# A minibinder against a HicA family toxin

An arginine on a strand of the target offers a binder both a long, charged side chain and a stretch of backbone available for hydrogen bonding. The target is a type II toxin-antitoxin system HicA family toxin from Halobacteria.

Target sequence: MTYADFSGREIVKALRSKRYRPIGRTGSHVKLRYEHPETDEVRIVTVPLTDANHISQDTYRSIAAQCGADDFDAWCTWIADNC

Starting binder: MSKRISDALSDLLLDTQDLSQAQFRITWAAIDESETADEIISRMKARGNFSPAFLRKVRKTFDKAEAAEQ

This is the structural model for those sequences.
């Protein structure tokens, strides 16, 4: 079972490197928007801006799902490589 | 723009709690579209309203991160 241990800031840095743009902030969460360059696909992802020890594994899996990831381990590797 | 500079600017924006939604969006877009501090500041000024103090902080953050790469 894959264990994610990223801060919200690390997730945001990785997403920004992959065409996600922050579009708003509500409380301690930032919302990012991705628009696929060749299709009309749009994704909206909300990331808590907290330390890793305050983010549950269920929350990480939810963020990965919002990113369109089918493989959580691959998503974690992708974040680690780009944060 | 280098990863060090981009990360420093990201940290600044995530630490700045008093930006409006529009200011937040405009600043992130300016960072993503730009290579230099002058370009970032110019785009921010063209697209939104920002305090002189915040504009100086953006430039200072850029310059400090750039200098650390030397």
């Amino acid at each position: 079972m894959t264990y994610a241990d990223f801060s919200g800031r690390e997730i945001v840095k990785a997403l920004r490197s992959k065409r996600y743009r922050p579009i708003g902030r509500t409380g301690s969460h930032v919302k990012l928007r991705y628009e696929h360059p060749e299709t009309d696909e749009v994704r909206i992802v909300t990331v808590p801006l907290t330390d890793a020890n305050h983010i549950s594994q269920d929350t990480y899996r939810s963020i990965a799902a919002q990113c369109g990831a089918d493989d959580f381990d691959a998503w974690c590797t992708w974040i680690a490589d780009n944060c | 723009m280098s990863k060090r500079i981009s990360d420093a600017l990201s940290d600044l924006l995530l630490d700045t709690q008093d930006l409006s939604q529009a200011q937040f969006r405009i600043t992130w877009a300016a960072i993503d579209e730009s290579e230099t501090a002058d370009e970032i500041i110019s785009r921010m000024k063209a697209r939104g309203n920002f305090s002189p103090a915040f504009l100086r902080k953006v430039r200072k953050t850029f310059d400090k991160a750039e200098a650390a790469e030397q």

That arginine is target Arg25. The binder's first helix faces target Arg9, Lys13 and Arg16, a loop passes Arg25, and the second helix lies across the strand. All structures and effects here are computational: a prediction, not an experiment, decides each outcome. Each candidate is built from and compared with the reference, the best design so far, and its edits are carried forward only if it becomes the new reference.

## The strand edge and the basic helix

The first candidate carries Gln21→Ala, in the binder's second helix, where the glutamine hydrogen-bonds to the backbone of target Arg25. The edit reads as a non-event for predicted binding. Alanine makes no lasting contact, which suggests that the hydrogen bond is worth little in this setting.

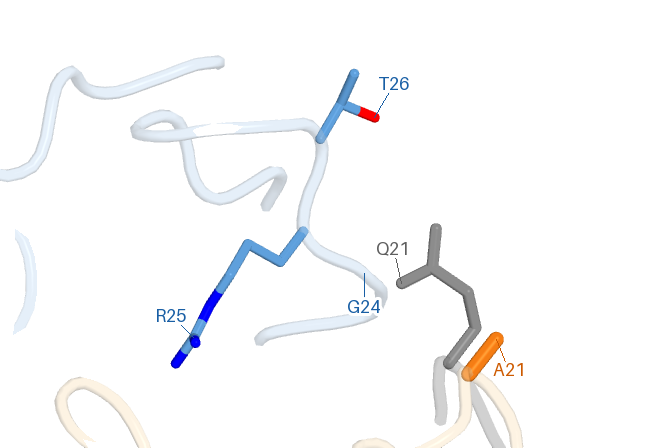
Gln21→Ala is shown with the old side chain in gray, the new one in orange, and target Gly24, Arg25 and Thr26 in blue. Throughout, dashed lines are the polar contacts of just the one model drawn; the text counts only contacts that most of the models share.

Leu14→Ile/Gln17→Phe/Leu19→Tyr alters the first helix and the loop. Binder Leu14 rests against target Arg9 and Leu49 and makes a backbone hydrogen bond to target Arg25, which both loop residues graze. Once these edits are in the sequence, affinity is expected to be far lower. The model cannot place this binder reliably, and the loss cannot be assigned to any one edit.

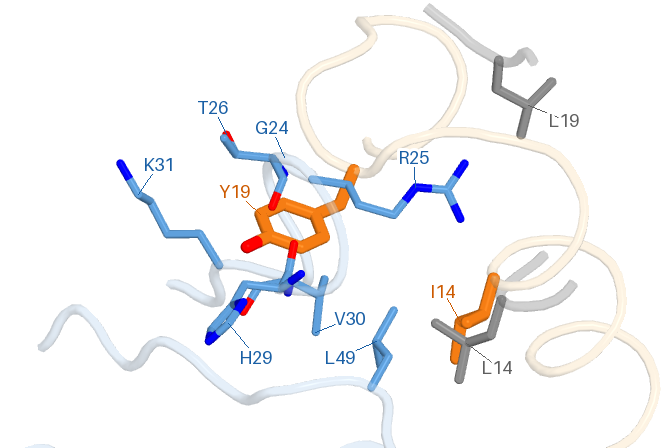
Leu19→Tyr and Leu14→Ile are laid onto the earlier pose, near target Arg25, Val30 and Leu49.

Asp7→Pro replaces a first-helix residue that lies against target Lys13. This variant seems, in the model, to bind far less strongly than the reference. No dependable bound arrangement emerges. Proline lacks the amide hydrogen that a helix needs, so it probably distorts the backbone as well as removing a favorable charge.

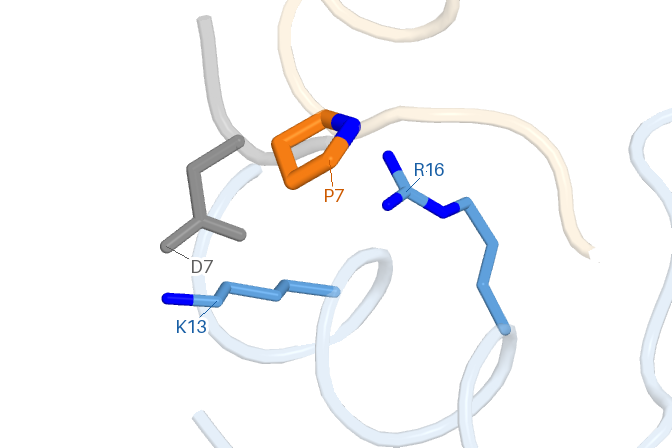
Asp7→Pro is shown beside target Lys13 and Arg16.

Asp7→Tyr puts an aromatic ring at the same contact with target Lys13. Applied to this binder, the edit is predicted to be detrimental to binding. The binder's placement is again uncertain. Tyrosine fits a helix more readily than proline yet still loses, suggesting that the acid itself is useful beside the lysine.

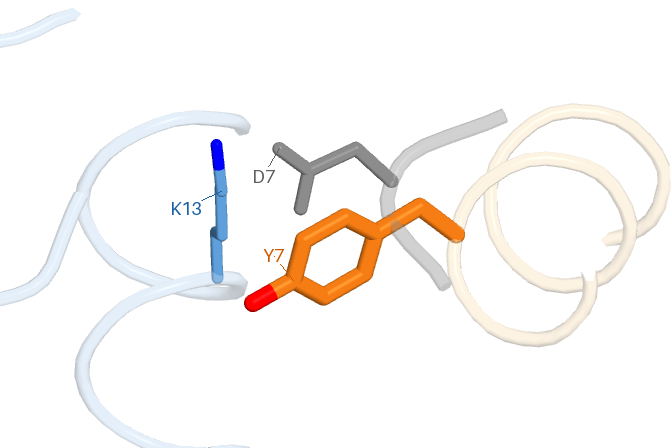
Asp7→Tyr is shown beside target Lys13.

Gln21→Asn shortens the binder side chain that reaches the backbone of target Arg25. By the model's account, the edit makes little difference to binding. Asparagine keeps the hydrogen bond, so either amide length appears to serve here.

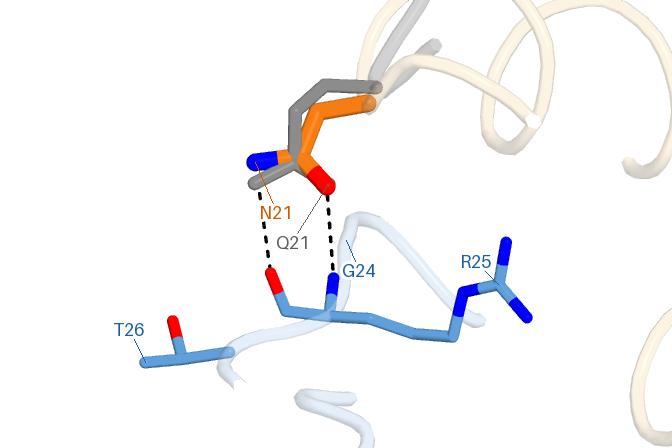
Gln21→Asn is shown with target Gly24, Arg25 and Thr26.

The next candidate is Asp7→Lys/Leu14→Phe/Leu19→Lys. In the reference, Asp7 meets target Lys13, Leu14 sits against target Arg9 and Leu49, and Leu19 brushes target Arg25. With these edits in place, predicted affinity is far lower. The complex is too uncertain to read contacts from. Lysines may be repelled by this basic surface, and phenylalanine may fit the leucine's space poorly, but the effects are not separated.

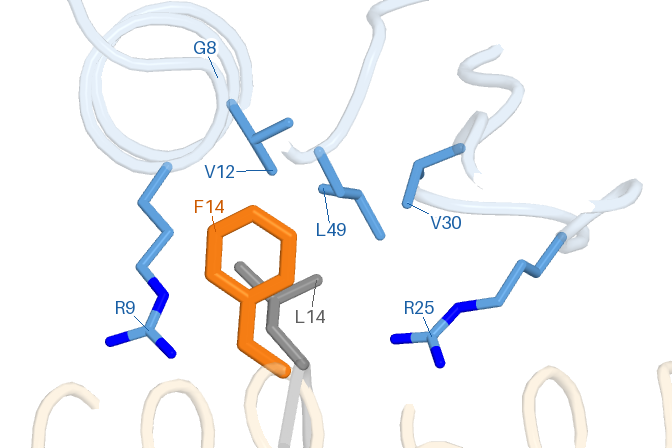
Leu14→Phe is shown among target Arg9, Val12, Arg25, Val30 and Leu49.

Leu14→Ala/Ala29→Val/Asp32→Asn trims the same leucine, enlarges a residue in faint contact with target Arg21, and neutralizes an acid paired with target Arg16. The modelled variant appears to bind much less strongly than the reference. It has no well-defined position on the target. Lost nonpolar packing and a lost salt bridge are both plausible causes.

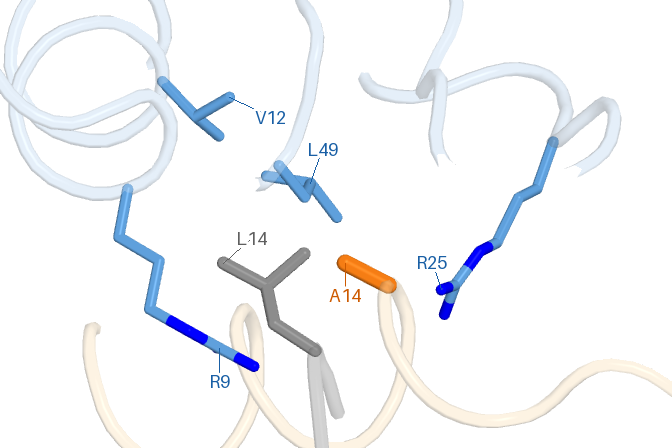
Leu14→Ala is shown with target Arg9, Val12, Arg25 and Leu49.

## The loop and its flanking helices

Asp18→Trp changes a binder loop residue that has no persistent contact with the target. The edit is predicted to harm binding. The model becomes unsure where the binder sits, and the contacts do not explain why. Aspartate often supports turns, so an effect on loop shape is possible.

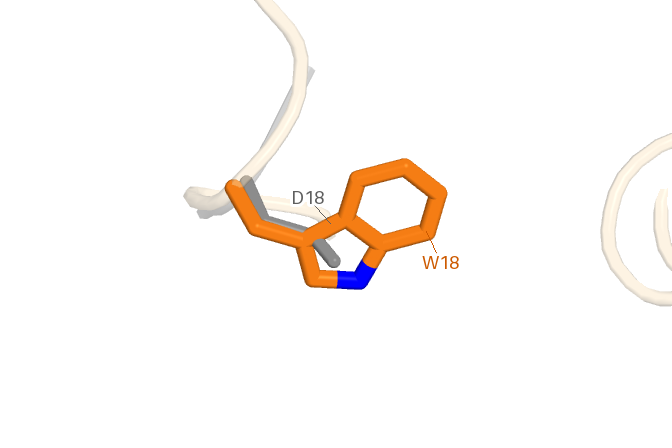
Asp18→Trp is shown with no target residue close enough to be drawn.

Gln21→Met/Arg25→Tyr/Asp32→Glu runs along the second helix. Binder Gln21 bonds to the target strand's backbone, the binder's own Arg25 grazes target Ile23, and Asp32 pairs with target Arg16. The combination amounts to a loss for predicted binding. No trustworthy complex results. Methionine gives up the amide, but alanine does so without cost, so that alone is an unlikely explanation.

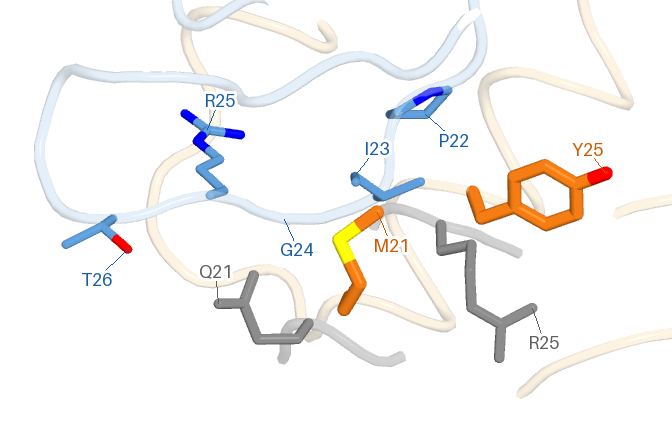
Binder edits Gln21→Met and Arg25→Tyr are shown along target residues Pro22 to Thr26.

Asp11→Trp replaces the first-helix acid that forms salt bridges with target Arg9 and Lys13. Once tryptophan is in the sequence, computed affinity is far lower. The binder can no longer be positioned with confidence. A bulky neutral ring cannot reproduce the charge pairing, which is the likely cause.

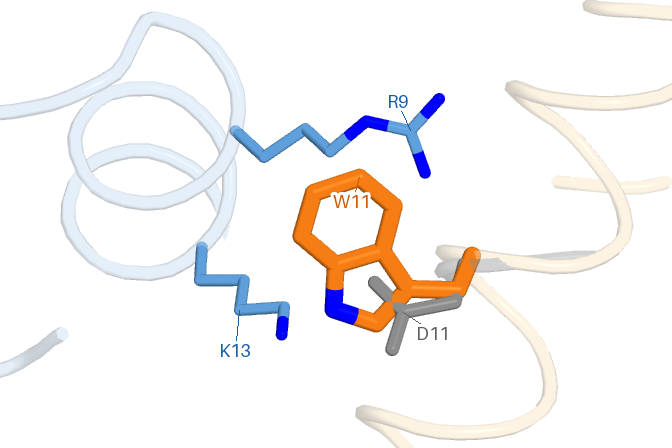
Asp11→Trp is laid onto the earlier pose beside target Arg9 and Lys13.

Leu13→Thr falls late in the first helix, where the leucine makes a backbone hydrogen bond to target Arg25. It seems from the prediction that this variant binds far more strongly, and it becomes the reference. Thr13 only skims that arginine, so the contacts do not account for the gain. A smaller, more polar side chain may change how the end of the helix settles.

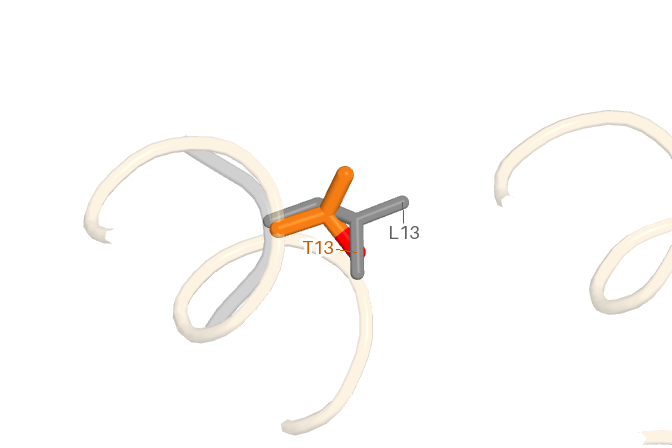
Leu13→Thr is shown with no target residue near enough to appear.

Gln21→Asn is now made alongside Thr13, again altering the amide bonded to the backbone of target Arg25. Applied to this binder, it is predicted to be neutral and is not kept. Asn21 retains the bond and lies against target Gly24, while binder Arg25 settles onto target Ile23. Added contacts apparently need not improve a design.

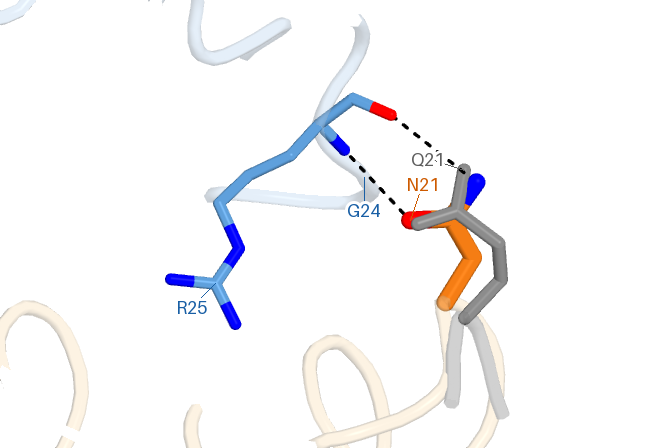
Gln21→Asn is shown next to target Gly24 and Arg25.

Gln17→Gly removes the side chain of a loop residue that lightly touches target Arg25. In the model's view, this is a loss for binding. Glycine keeps a similarly faint contact, so the cost may come from a more flexible loop that is harder to hold in place.

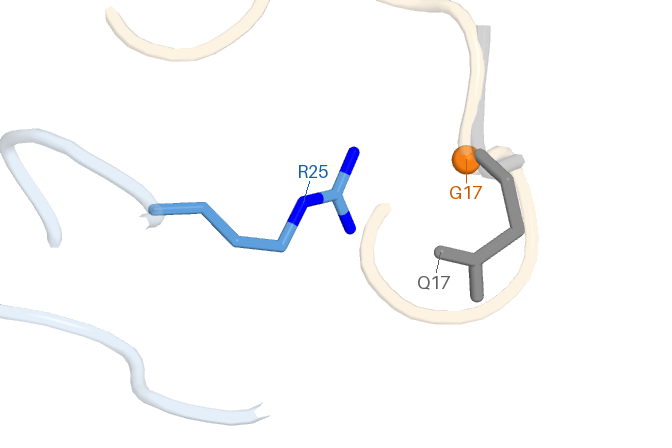
Gln17→Gly is shown near target Arg25.

Ser10→Thr adds a methyl group to a first-helix residue in marginal contact with target Arg16. With this edit in the sequence, affinity is predicted to be higher, and Thr10 joins Thr13 in the reference. Thr10 leans on target Lys13 and hydrogen-bonds to target Arg16, while binder Asp32 gains contact with target Arg21. Threonine probably suits the site by adding a little packing surface while keeping a hydroxyl.

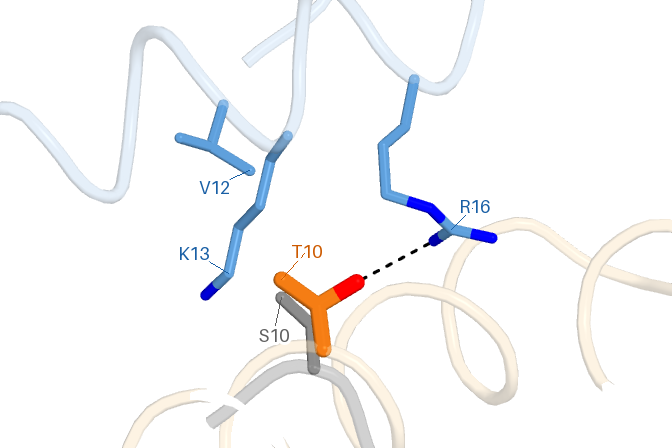
Ser10→Thr is shown with target Val12, Lys13 and Arg16.

## The strand face and the aromatic side chains

Gln21→Asn is applied to the reference bearing both threonines, where glutamine still bonds to the backbone of target Arg25. This variant appears in the model to bind far less strongly. Asparagine preserves the bond, but binder Asp32 loses its contact with target Arg21. The shorter side chain may shift the second helix in this background, though the contacts hardly explain so large a drop from a previously neutral edit.

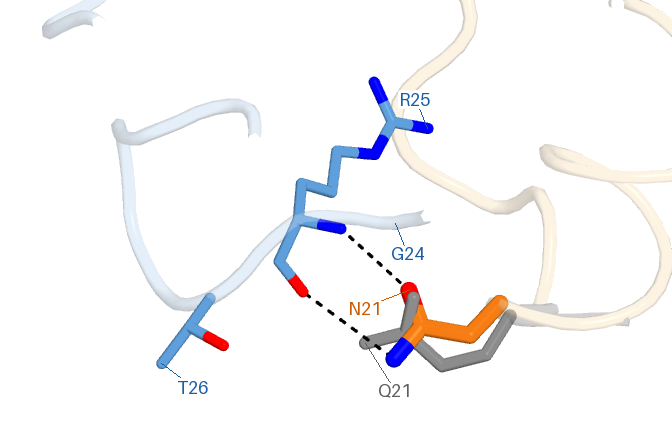
Gln21→Asn is shown against target Gly24, Arg25 and Thr26.

Thr10→Trp/Phe24→Thr/Ala29→Leu involves both helices. Binder Thr10 meets target Lys13 and Arg16, Phe24 covers target Pro22, Gly24, Arg25 and Val30, and Ala29 now rests on target Arg21. Together the edits are predicted to be highly detrimental to binding.

Trp10 reaches target Val12, Arg16, Pro22 and Val30, while Thr24 and Leu29 hold no stable contact. Binder Asp7 gains a salt bridge to target Arg16, and binder Trp28 meets target Ile23 and Gly24. However, binder Leu14 and Thr16 lose their backbone hydrogen bonds to target Arg25, and binder Lys3 loses its bond to the backbone of target Asn82. The new ring seems to occupy part of the vacated patch in a rearranged interface, with no single edit clearly responsible.

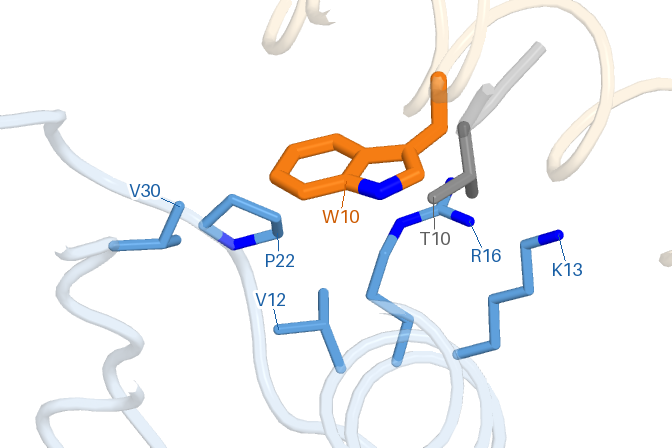
Thr10→Trp is shown among target Val12, Lys13, Arg16, Pro22 and Val30.

Trp28→Phe shrinks the second-helix ring that lies on target Arg16 and Pro22. As modelled, the edit is a large loss for binding. The prediction yields no reliable docking. The smaller ring may cover these residues too poorly to steady the helix while the rest of the sequence stays unchanged.

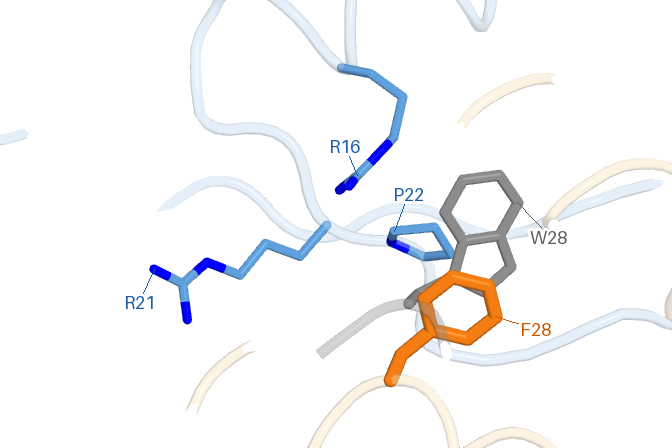
Trp28→Phe is shown with target Arg16, Arg21 and Pro22.

Phe24→Tyr adds a hydroxyl to the binder ring covering target Pro22, Gly24, Arg25 and Val30. Once it is present, expected affinity is lower. Tyrosine loses the contact with Pro22 and keeps the others, while binder Lys3 gains a hydrogen bond to the backbone of target Cys83. The hydroxyl probably fits this largely nonpolar patch poorly and displaces the ring.

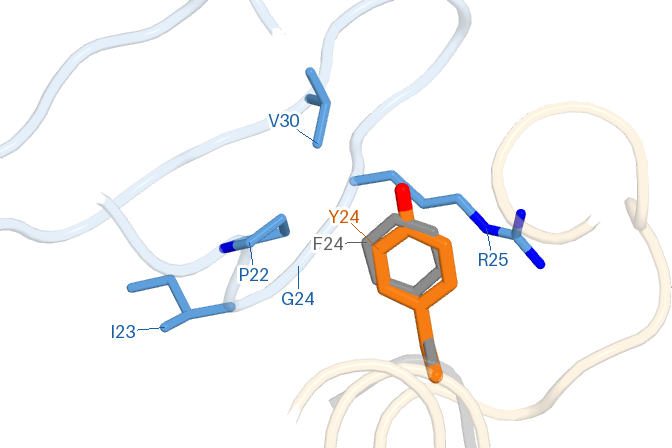
Phe24→Tyr is shown with target Pro22, Ile23, Gly24, Arg25 and Val30.

Gln21→Asn/Trp28→Phe/Ala29→Glu combines edits along the second helix. In the reference, Gln21 bonds to the backbone of target Arg25, Trp28 lies on target Arg16 and Pro22, and Ala29 touches target Arg21. The prediction indicates that this variant binds more strongly, and it becomes the reference.

Asn21 keeps the bond and adds contact with target Gly24, Phe28 and Glu29 retain their predecessors' partners, and binder Thr10 loses its packing against target Lys13. Glutamate beside an arginine is plausibly favorable, but it is never tested alone. Since each of the other edits alone is a large predicted loss against the same reference, their effects appear to depend on the edits that accompany them.

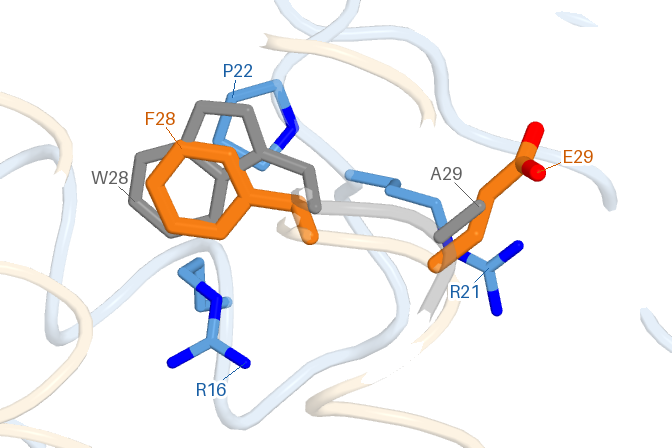
Trp28→Phe and Ala29→Glu are shown with target Arg16, Arg21 and Pro22.

## The whole interface

The best design carries Ser10→Thr/Leu13→Thr/Gln21→Asn/Trp28→Phe/Ala29→Glu. Its interface is modelled with confidence, and its predicted binding is far better than that of the starting design.

Final binder: MSKRISDALTDLTLDTQDLSNAQFRITFEAIDESETADEIISRMKARGNFSPAFLRKVRKTFDKAEAAEQ

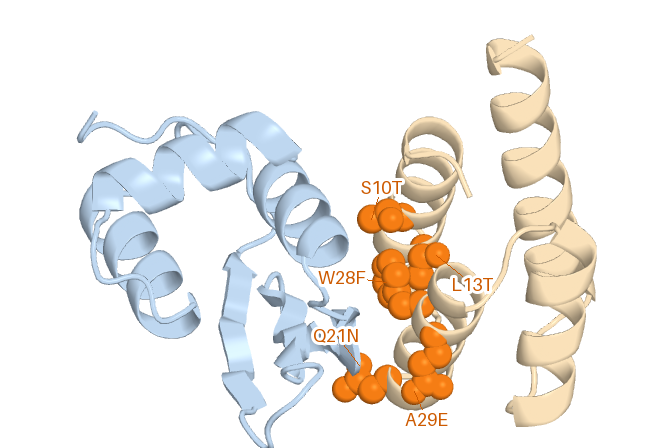
The final complex is shown with the target in pale blue, the binder in pale orange, and side chains that differ from the start as orange spheres.

The predictions favor acidic side chains facing the target's basic ones. Binder Asp11 pairs with target Arg9 and Lys13, Asp15 with Arg9, Asp32 with Arg16 and Arg21, and Glu33 with Arg21. Binder Asp7 and Glu29 lie against target Lys13 and Arg21, respectively.

They also favor closely fitted nonpolar groups: binder Leu14 against target Arg9 and Leu49, Phe24 across the target strand and Val30, and an aromatic ring at position 28 over target Arg16 and Pro22. Threonine is preferred at binder position 10, where it bonds to target Arg16, and at position 13, for reasons the contacts leave open. Backbone hydrogen bonds from binder Leu14 and Thr16 hold target Arg25.

The predictions argue against giving up the acids at binder positions 7 and 11, putting proline in the first helix, adding a hydroxyl to Phe24, or placing glycine at 17 or tryptophan at 18. Replacing Leu14 also looks risky, although it is only tried in combinations. Once both threonines are present, Asn21 and Phe28 are favored as a set with Glu29, and neither is favored alone.